Side-chain changes at the interface between a nanobody and Q9YBD5

The target is the protein with UniProt accession Q9YBD5, modelled with this sequence: MEGEGLLVRKIRSGVVIDHIPPGRAFTMLKALGLLPPRGYRWRIAVVINAESSKLGRKDILKIEGYKPRQRDLEVLGIIAPGATFNVIEDYKVVEKVKLKLPEESQGVLRCPNPTCITRKEREKAVSKMVLVSQDPPAYRCVYCGTTVMGDEIHDLISP

The binder is a nanobody (VHH) with this starting sequence: EVQLVESGGGVVQPGGSLRLSCAASGYWFSEHAMSWVRQAPGKGPEWVSSIYSSGGRTLYADSVKGRFTISRDNSKNTLYLQMNSLRPEDTALYYCAKDLWSWIKHDRSSQGTLVTVSS

Here is the predicted structure of the unmutated complex.
């Protein structure tokens, strides 16, 4: 039952991300490349701090006409695990996905260790971070063992 | 358009201190980690320090640990580098860069601020 999204009118097509933990909607826009100065042709509605029966409070993001790639869904799952990702066509939800922390990330999360082999441009090692805790979220680099947890993981998302 | 403006450089004697500032605009500063990078004359860029977007975690090159302190004020869109116990080898052009991996020359959109440590 999804009545709580009516603060902003329904979109004909695109994406609605609901049940976003409060304060993360702009982080999601940044990771999708939709935050100014690059924000362009998509019509975007952002609802901040709405009431949620599921979370107490939530953010909501509506992006008209947007079709995310698989990489984008991984990124969104890192930022807002548990949020509801809805694909909309003809004003109807045609696909609904619960975002989750990926078990591993290749090339999306970069290792923060400046001496890691994956930080050397001449080496061809692609970053690989593996999930080691769900709550709090934590990832460990498979090459150097560096572990990052909590909201700091969001700083590791490769542009 | 991202703009990063560094200030606070100058000439100082060995053992002295300087505080560098980096004023950021054109992007959501509070959503990005930030880094300080330096480039000595005739050498390539060298990563100095980074700070996560929240300010909760900081990273330092071994050559500056214990002498330099990175900080940020997200309400003022400003990044800082407090440099204490300066040595002649700290002489370099200092510039700030967006994100943890932006120590590559390509991301430099600024002039930097020159620090000279000499008697």
């Amino acid at each position: 039952m999804e009545g709580e999204g009516l603060l902003v009118r329904k979109i004909r097509s695109g994406v609605v991300i609901d049940h976003i933990p409060p304060g993360r909607a702009f982080t999601m826009l940044k990771a999708l490349g939709l935050l100014p100065p690059r924000g362009y042709r998509w019509r975007i509605a952002v609802v901040i701090n709405a009431e949620s029966s599921k979370l107490g409070r939530k953010d909501i993001l509506k992006i008209e006409g947007y079709k995310p790639r698989q990489r984008d869904l991984e990124v969104l799952g890192i930022i807002a695990p548990g949020a509801t990702f809805n694909v909309i066509e003809d004003y109807k939800v045609v696909e609904k996905v619960k975002l989750k922390l990926p078990e591993e990330s290749q090339g999306v999360l970069r290792c923060p260790n400046p001496t890691c082999i994956t930080r050397k441009e001449r080496e061809k090692a692609v970053s690989k971070m593996v999930l080691v805790s769900q709550d709090p979220p934590a990832y460990r680099c498979v090459y150097c063992g560096t572990t990052v947890m909590g909201d700091e993981i969001h700083d590791l998302i490769s542009p | 358009e991202v703009q990063l403006v560094e200030s606070g450089g100058g000439v100082v004697q060995p053992g002295g201190s300087l505080r560098l500032s980096c004023a950021a605009s054109g992007y959501w500063f509070s959503e990005h980690a930030m880094s300080w990078v330096r480039q000595a004359p005739g050498k390539g860029p060298e990563w100095v320090s980074s700070i996560y977007s929240s300010g909760g975690r900081t990273l330092y090159a071994d050559s500056v640990k214990g002498r330099f302190t990175i900080s940020r004020d997200n309400s003022k869109n400003t990044l800082y580098l407090q440099m204490n116990s300066l040595r002649p080898e700290d002489t370099a052009l200092y510039y700030c860069a967006k994100d943890l991996w932006s120590w590559i020359k390509h991301d430099r959109s600024s002039q930097g601020t020159l620090v000279t440590v000499s008697s």

The site on the target combines helices, loops and a short piece of strand. One side is formed by helical residues F26, T27 and K30 and loop residues L35 and P36. Another comprises the loop carrying R110, C111, P112 and P114, along with nearby R119. Strand residues T147 and V148, helical residues E152, D155 and L156, and loop residue I157 complete the surface.

Residues are numbered sequentially along each chain, without an antibody numbering scheme. All structures, and every judgement of whether a change strengthens, weakens or maintains binding, come from computation rather than measurement. Each step changes the best design so far, called the reference, and is compared with it. The first reference is the starting nanobody, which cannot be placed on the target with confidence.

The first step is W28→L, in the binder's first complementarity-determining region (CDR1). With the reference unplaced, the tryptophan has no assignable contacts. Computed binding goes down, and W28 stays. The leucine variant also lacks a reliable pose, so contacts cannot explain the difference.

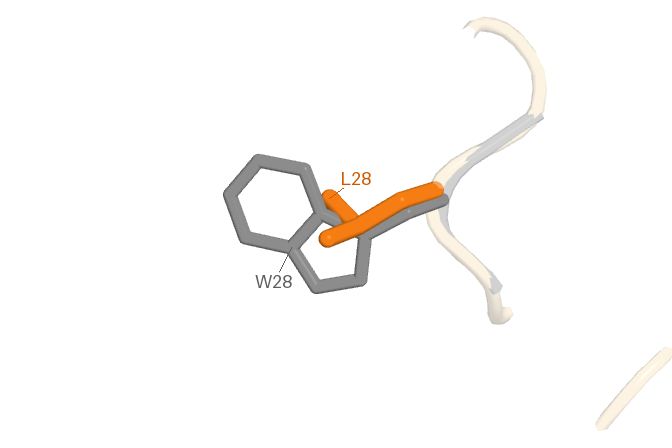
W28→L, with the old binder overlaid on the new pose and no target residue near enough to draw; close-ups show the old side chain in gray, the new one in orange and target residues in blue. Each close-up shows one of several predicted models, with close polar atoms joined by dashes; the text goes by what most predictions agree on, which may be fewer bonds.

The second step, L100→F, lies in CDR3, where the leucine likewise has no known partners. This variant outperforms the start in silico and becomes the reference. A defined pose now appears, in which F100 packs against target P112 and L156 while its backbone forms a hydrogen bond with target R119. The broad aromatic ring plausibly spans the gap between the proline and the leucine better than a shorter branched chain, settling the loop on this nonpolar patch.

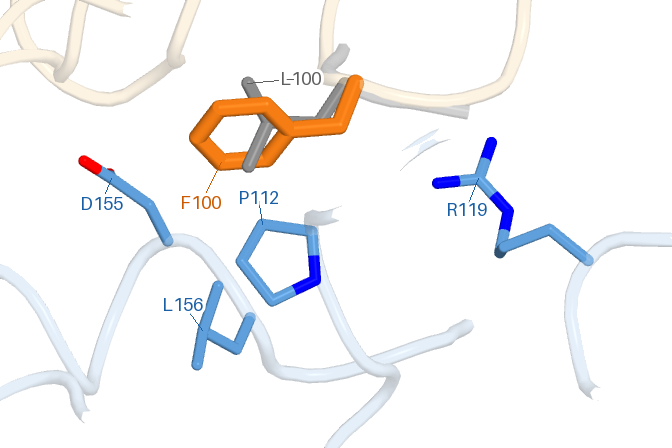
L100→F with target residues P112, R119, D155 and L156.

The third step changes the preceding binder residue, D99→H. The aspartate has no persistent contact with the target. The change is expected to reduce affinity greatly and is discarded. The nanobody can no longer be placed reliably, a result that direct contacts do not account for. One possibility is that D99 supports the shape of CDR3 from within the binder.

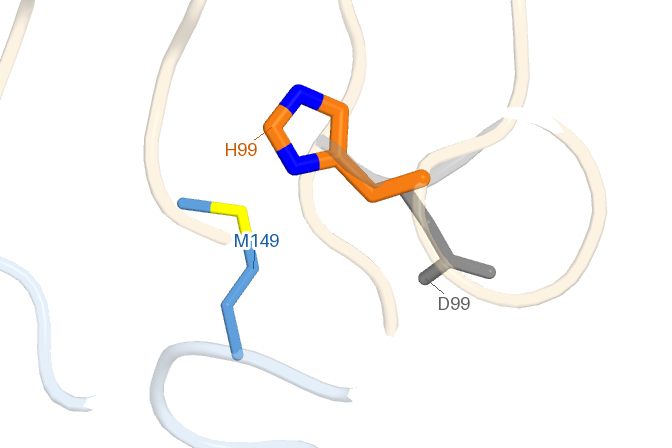
D99→H with target M149, the old binder overlaid on the new pose.

In the fourth step, W101→S replaces a CDR3 tryptophan that rests against target R110, R119 and L156. Computed binding goes down sharply, so the tryptophan is retained. The serine variant has no dependable pose. An indole offers a wide, flat face to both arginine and leucine side chains, and the small, polar serine probably leaves that surface uncovered.

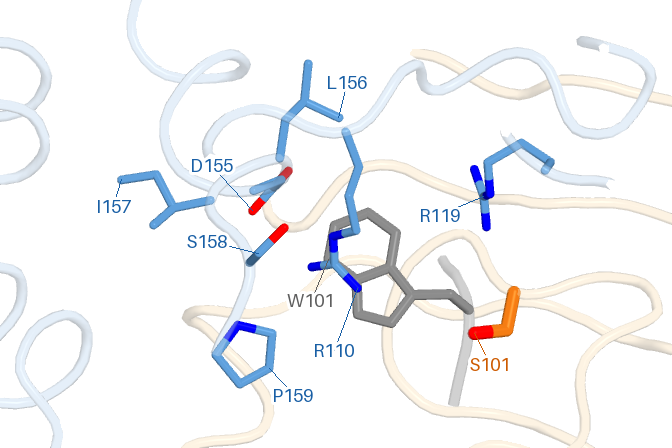
W101→S with target residues including R110, R119 and L156.

The fifth step, L59→V, moves to the binder strand following CDR2, where the leucine only grazes target P112. Computed binding is essentially unchanged, and the reference stands. Valine makes no lasting target contact, although binder W28 now meets target P36 and binder W101 meets target I157. The leucine's marginal contact seems to contribute little, so shortening the side chain costs little.

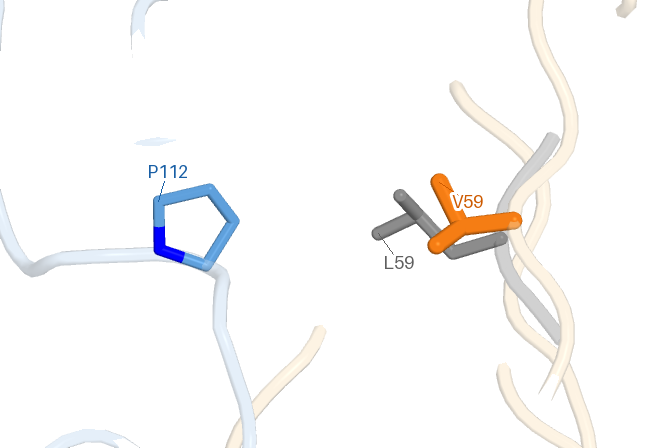
L59→V with target P112.

The sixth step, L59→F, replaces the same leucine at the edge of target P112. The variant underperforms badly in silico and is set aside. Its placement on the target becomes uncertain. A rigid ring may be too bulky here, though without a trustworthy pose no particular clash can be identified.

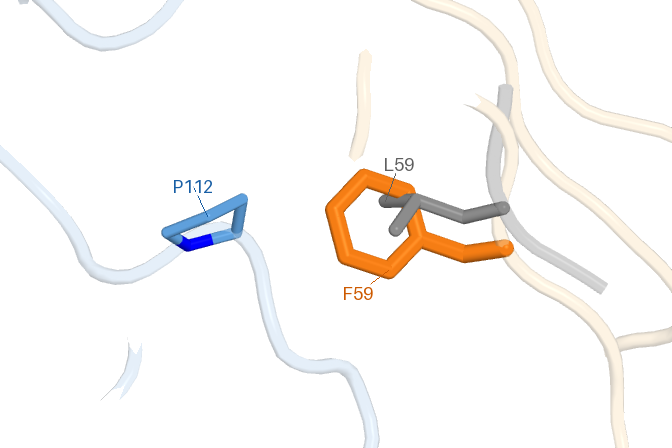
L59→F with target P112.

The seventh step, L59→M, again starts from the leucine and its faint contact with target P112. Computed binding goes up, and M59 joins F100 in the reference. The methionine packs against the proline. Taken together, the variants suggest that this position rewards reach combined with flexibility: valine and leucine fall short, phenylalanine may be hard to accommodate, and a slender, unbranched chain can extend to the proline ring.

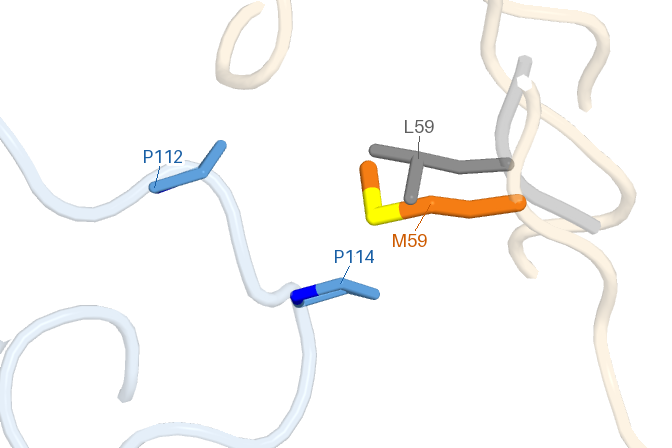
L59→M with target P112 and P114.

The eighth step is H32→M in CDR1, where the histidine lies against target K30. The two designs perform about equally in silico, and the change is not adopted. Methionine keeps the contact with the lysine. Elsewhere, binder W28 gains packing with target P36, binder W101 forms a hydrogen bond to the backbone of target C111, and the backbone of binder K105 bonds to target E121. Binder R57, however, loses its hydrogen bond to the backbone of target T147. These shifts apparently bring no net benefit.

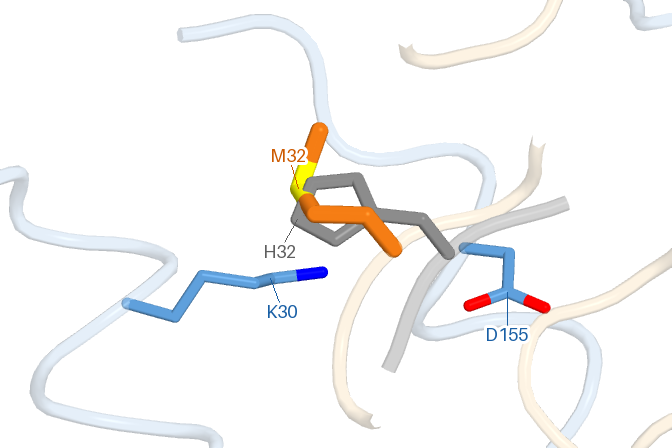
H32→M with target K30 and D155.

The ninth step, H32→Y, replaces the same histidine beside target K30. It is expected to enhance affinity and is carried forward. Tyrosine also lies against the lysine, while binder W28 gains contact with target F26, binder E31 with target T27, and binder W101 bonds to the backbone of target C111. All three residues tried at position 32 touch K30, and the C111 bond also appears with methionine, so neither feature alone explains the gain. More likely, the larger ring seats CDR1 better along the target helix, letting its neighbours engage.

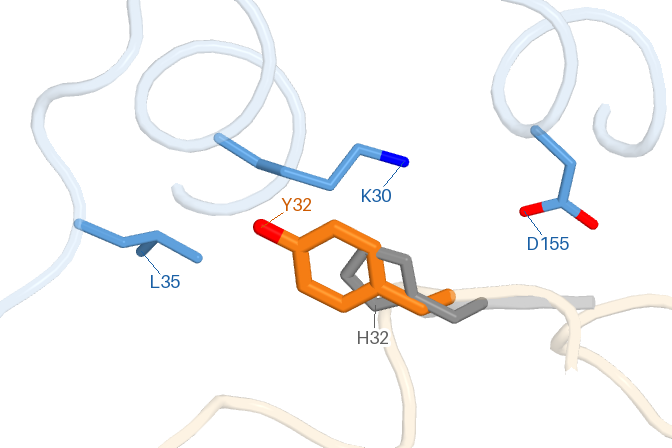
H32→Y with target K30, L35 and D155.

The tenth step, Y52→I, concerns a CDR2 tyrosine that packs against target E152 and D155. A large drop in computed binding follows, and Y52 remains. No reliable pose is found for the variant. Tyrosine's flat ring and polar tip probably suit this acidic surface better than a branched, entirely nonpolar side chain does.

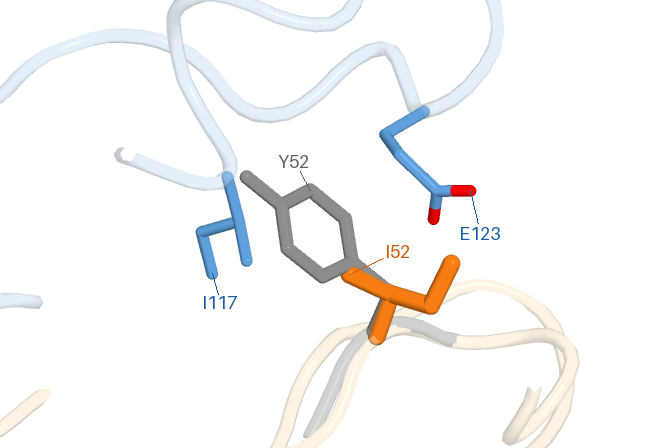
Y52→I with target I117 and E123, the old binder overlaid on the new pose.

In the eleventh step, I104→W replaces a CDR3 isoleucine in contact with target E121. Predicted affinity stays about level, leaving the reference as it is. The new tryptophan merely brushes target R119. Binder W101 gains packing against target C111 and P159 but gives up its hydrogen bond to the C111 backbone. The added bulk at position 104 seems to find little surface to cover.

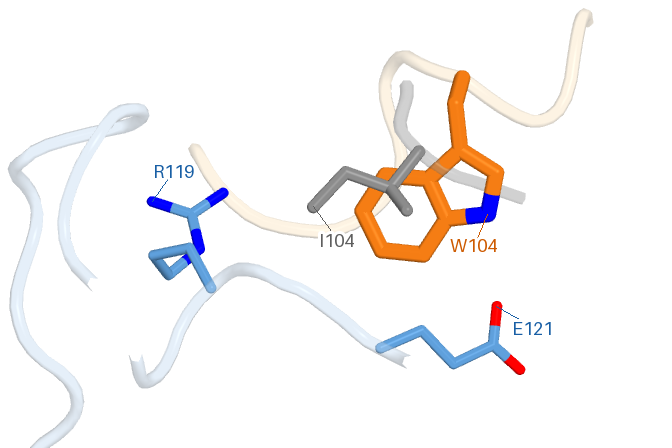
I104→W with target R119 and E121.

The twelfth step, I104→E, exchanges the same isoleucine, which rests on target E121. The variant outperforms the reference in silico and takes its place. The glutamate forms salt bridges with target R110 and R119, the arginines against which binder W101 packs. Charge complementarity is the likely reason for the gain. The isoleucine's acidic partner alone would have argued against glutamate, which shows why every residue within reach of a position deserves attention.

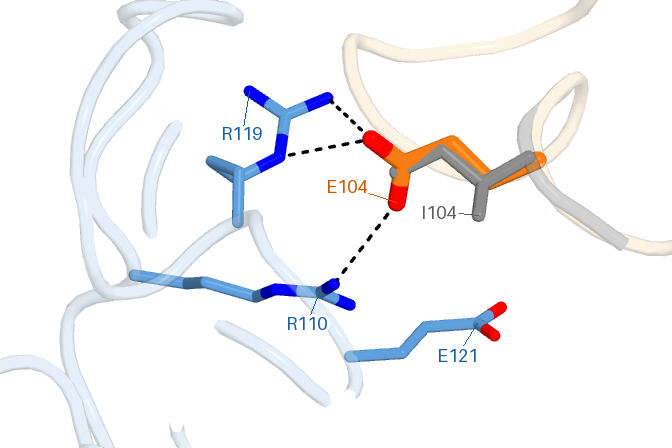
I104→E with target R110, R119 and E121.

The thirteenth step, E104→Y, replaces the glutamate paired with target R110 and R119. Computed binding goes down, and E104 is kept. The tyrosine finds no steady partner. Although binder Y52 gains contact with target V148, binder M59 leaves target P112, and binder W28 and W101 lose their hydrogen bonds to the target backbone at P36 and C111, respectively. Removing the salt bridges thus appears to loosen other parts of the interface as well.

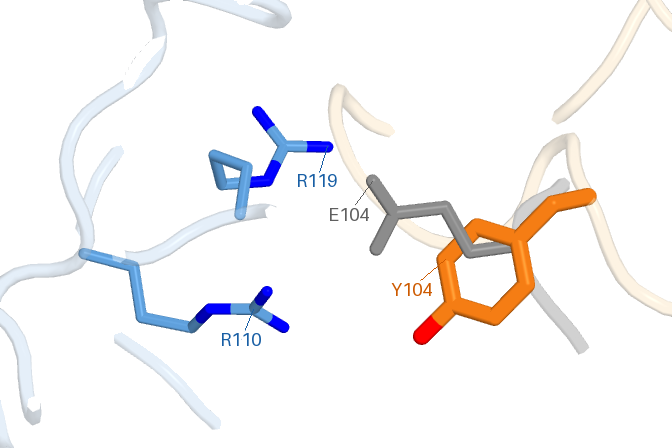
E104→Y with target R110 and R119.

The fourteenth step, Y52→N, returns to the binder tyrosine lying on target E152 and D155. The change is expected to reduce affinity severely and is not kept. As with isoleucine, the pose becomes uncertain. Since neither a nonpolar nor a small polar replacement serves, the size and flat shape of the ring are probably what matter, although these variants do not separate its role from that of the hydroxyl.

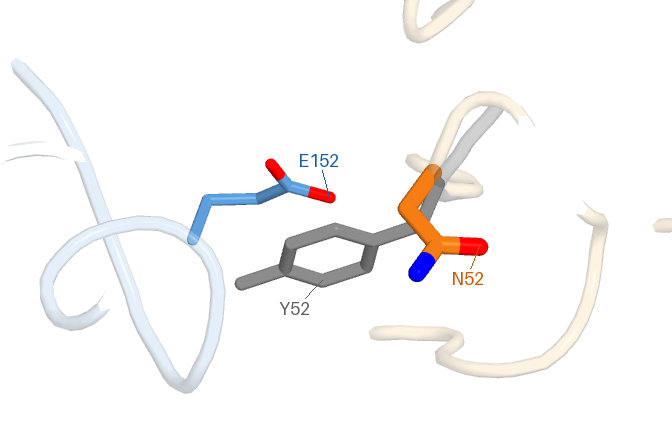
Y52→N with target E152, the old binder overlaid on the new pose.

The fifteenth step is R57→Y in CDR2, where the arginine both packs against target E152 and forms a salt bridge with it. In silico the variant underperforms by a wide margin, so R57 stays. The complex again has no dependable arrangement. Tyrosine could offer packing but no positive charge, which suggests that the ion pair helps hold CDR2 against the acidic helix.

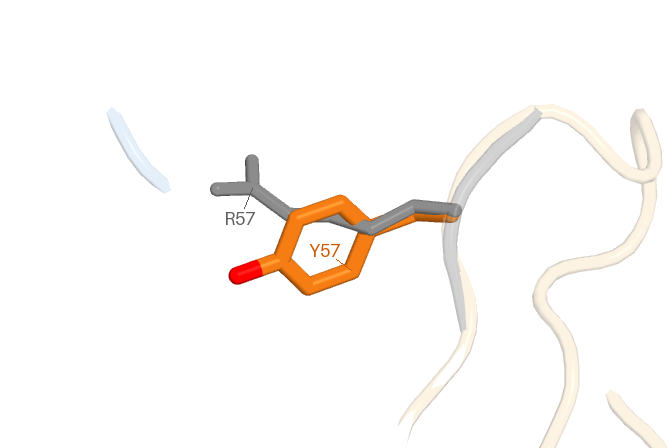
R57→Y, with the old binder overlaid on the new pose and no target residue near enough to draw.

The best design of the series is the reference established in the twelfth step, H32→Y + L59→M + L100→F + I104→E. It far outperforms the start in silico, and its interface is predicted with confidence. Its sequence is: EVQLVESGGGVVQPGGSLRLSCAASGYWFSEYAMSWVRQAPGKGPEWVSSIYSSGGRTMYADSVKGRFTISRDNSKNTLYLQMNSLRPEDTALYYCAKDFWSWEKHDRSSQGTLVTVSS

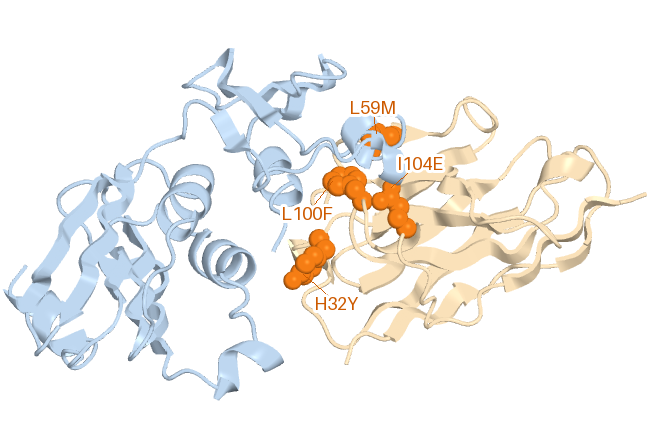
The whole final complex, with the target in pale blue, the binder in pale orange and the side chains that differ from the start as orange spheres.

Against this target, the predictions favor an aromatic core flanked by matching charges. Binder F100 covers target P112, D155 and L156, while binder W101 lies against target R110, R119 and L156 and bonds to the backbone of C111. An acidic side chain at binder position 104 pairs with those same arginines. The target's acidic helix is best met by binder R57 at E152 and binder Y52 across E152 and D155. Binder A33 and S53 also contact target D155, though neither is varied here.

Around this core, the predictions favor a flexible methionine at binder position 59 to reach target P112, with the untested binder W47 resting on target P114. In CDR1 they favor tyrosine at position 32 against target K30 and tryptophan at 28 against target F26 and L35, while binder E31 bonds to target T27. The changes to avoid are those that shrink the aromatic residues at binder positions 28, 52 and 101, put a rigid ring at 59, or trade the charges at 57 and 104 for tyrosine. Binder D99 is also best left in place, since replacing it with histidine sharply lowers computed binding even though it makes no steady contact with the target.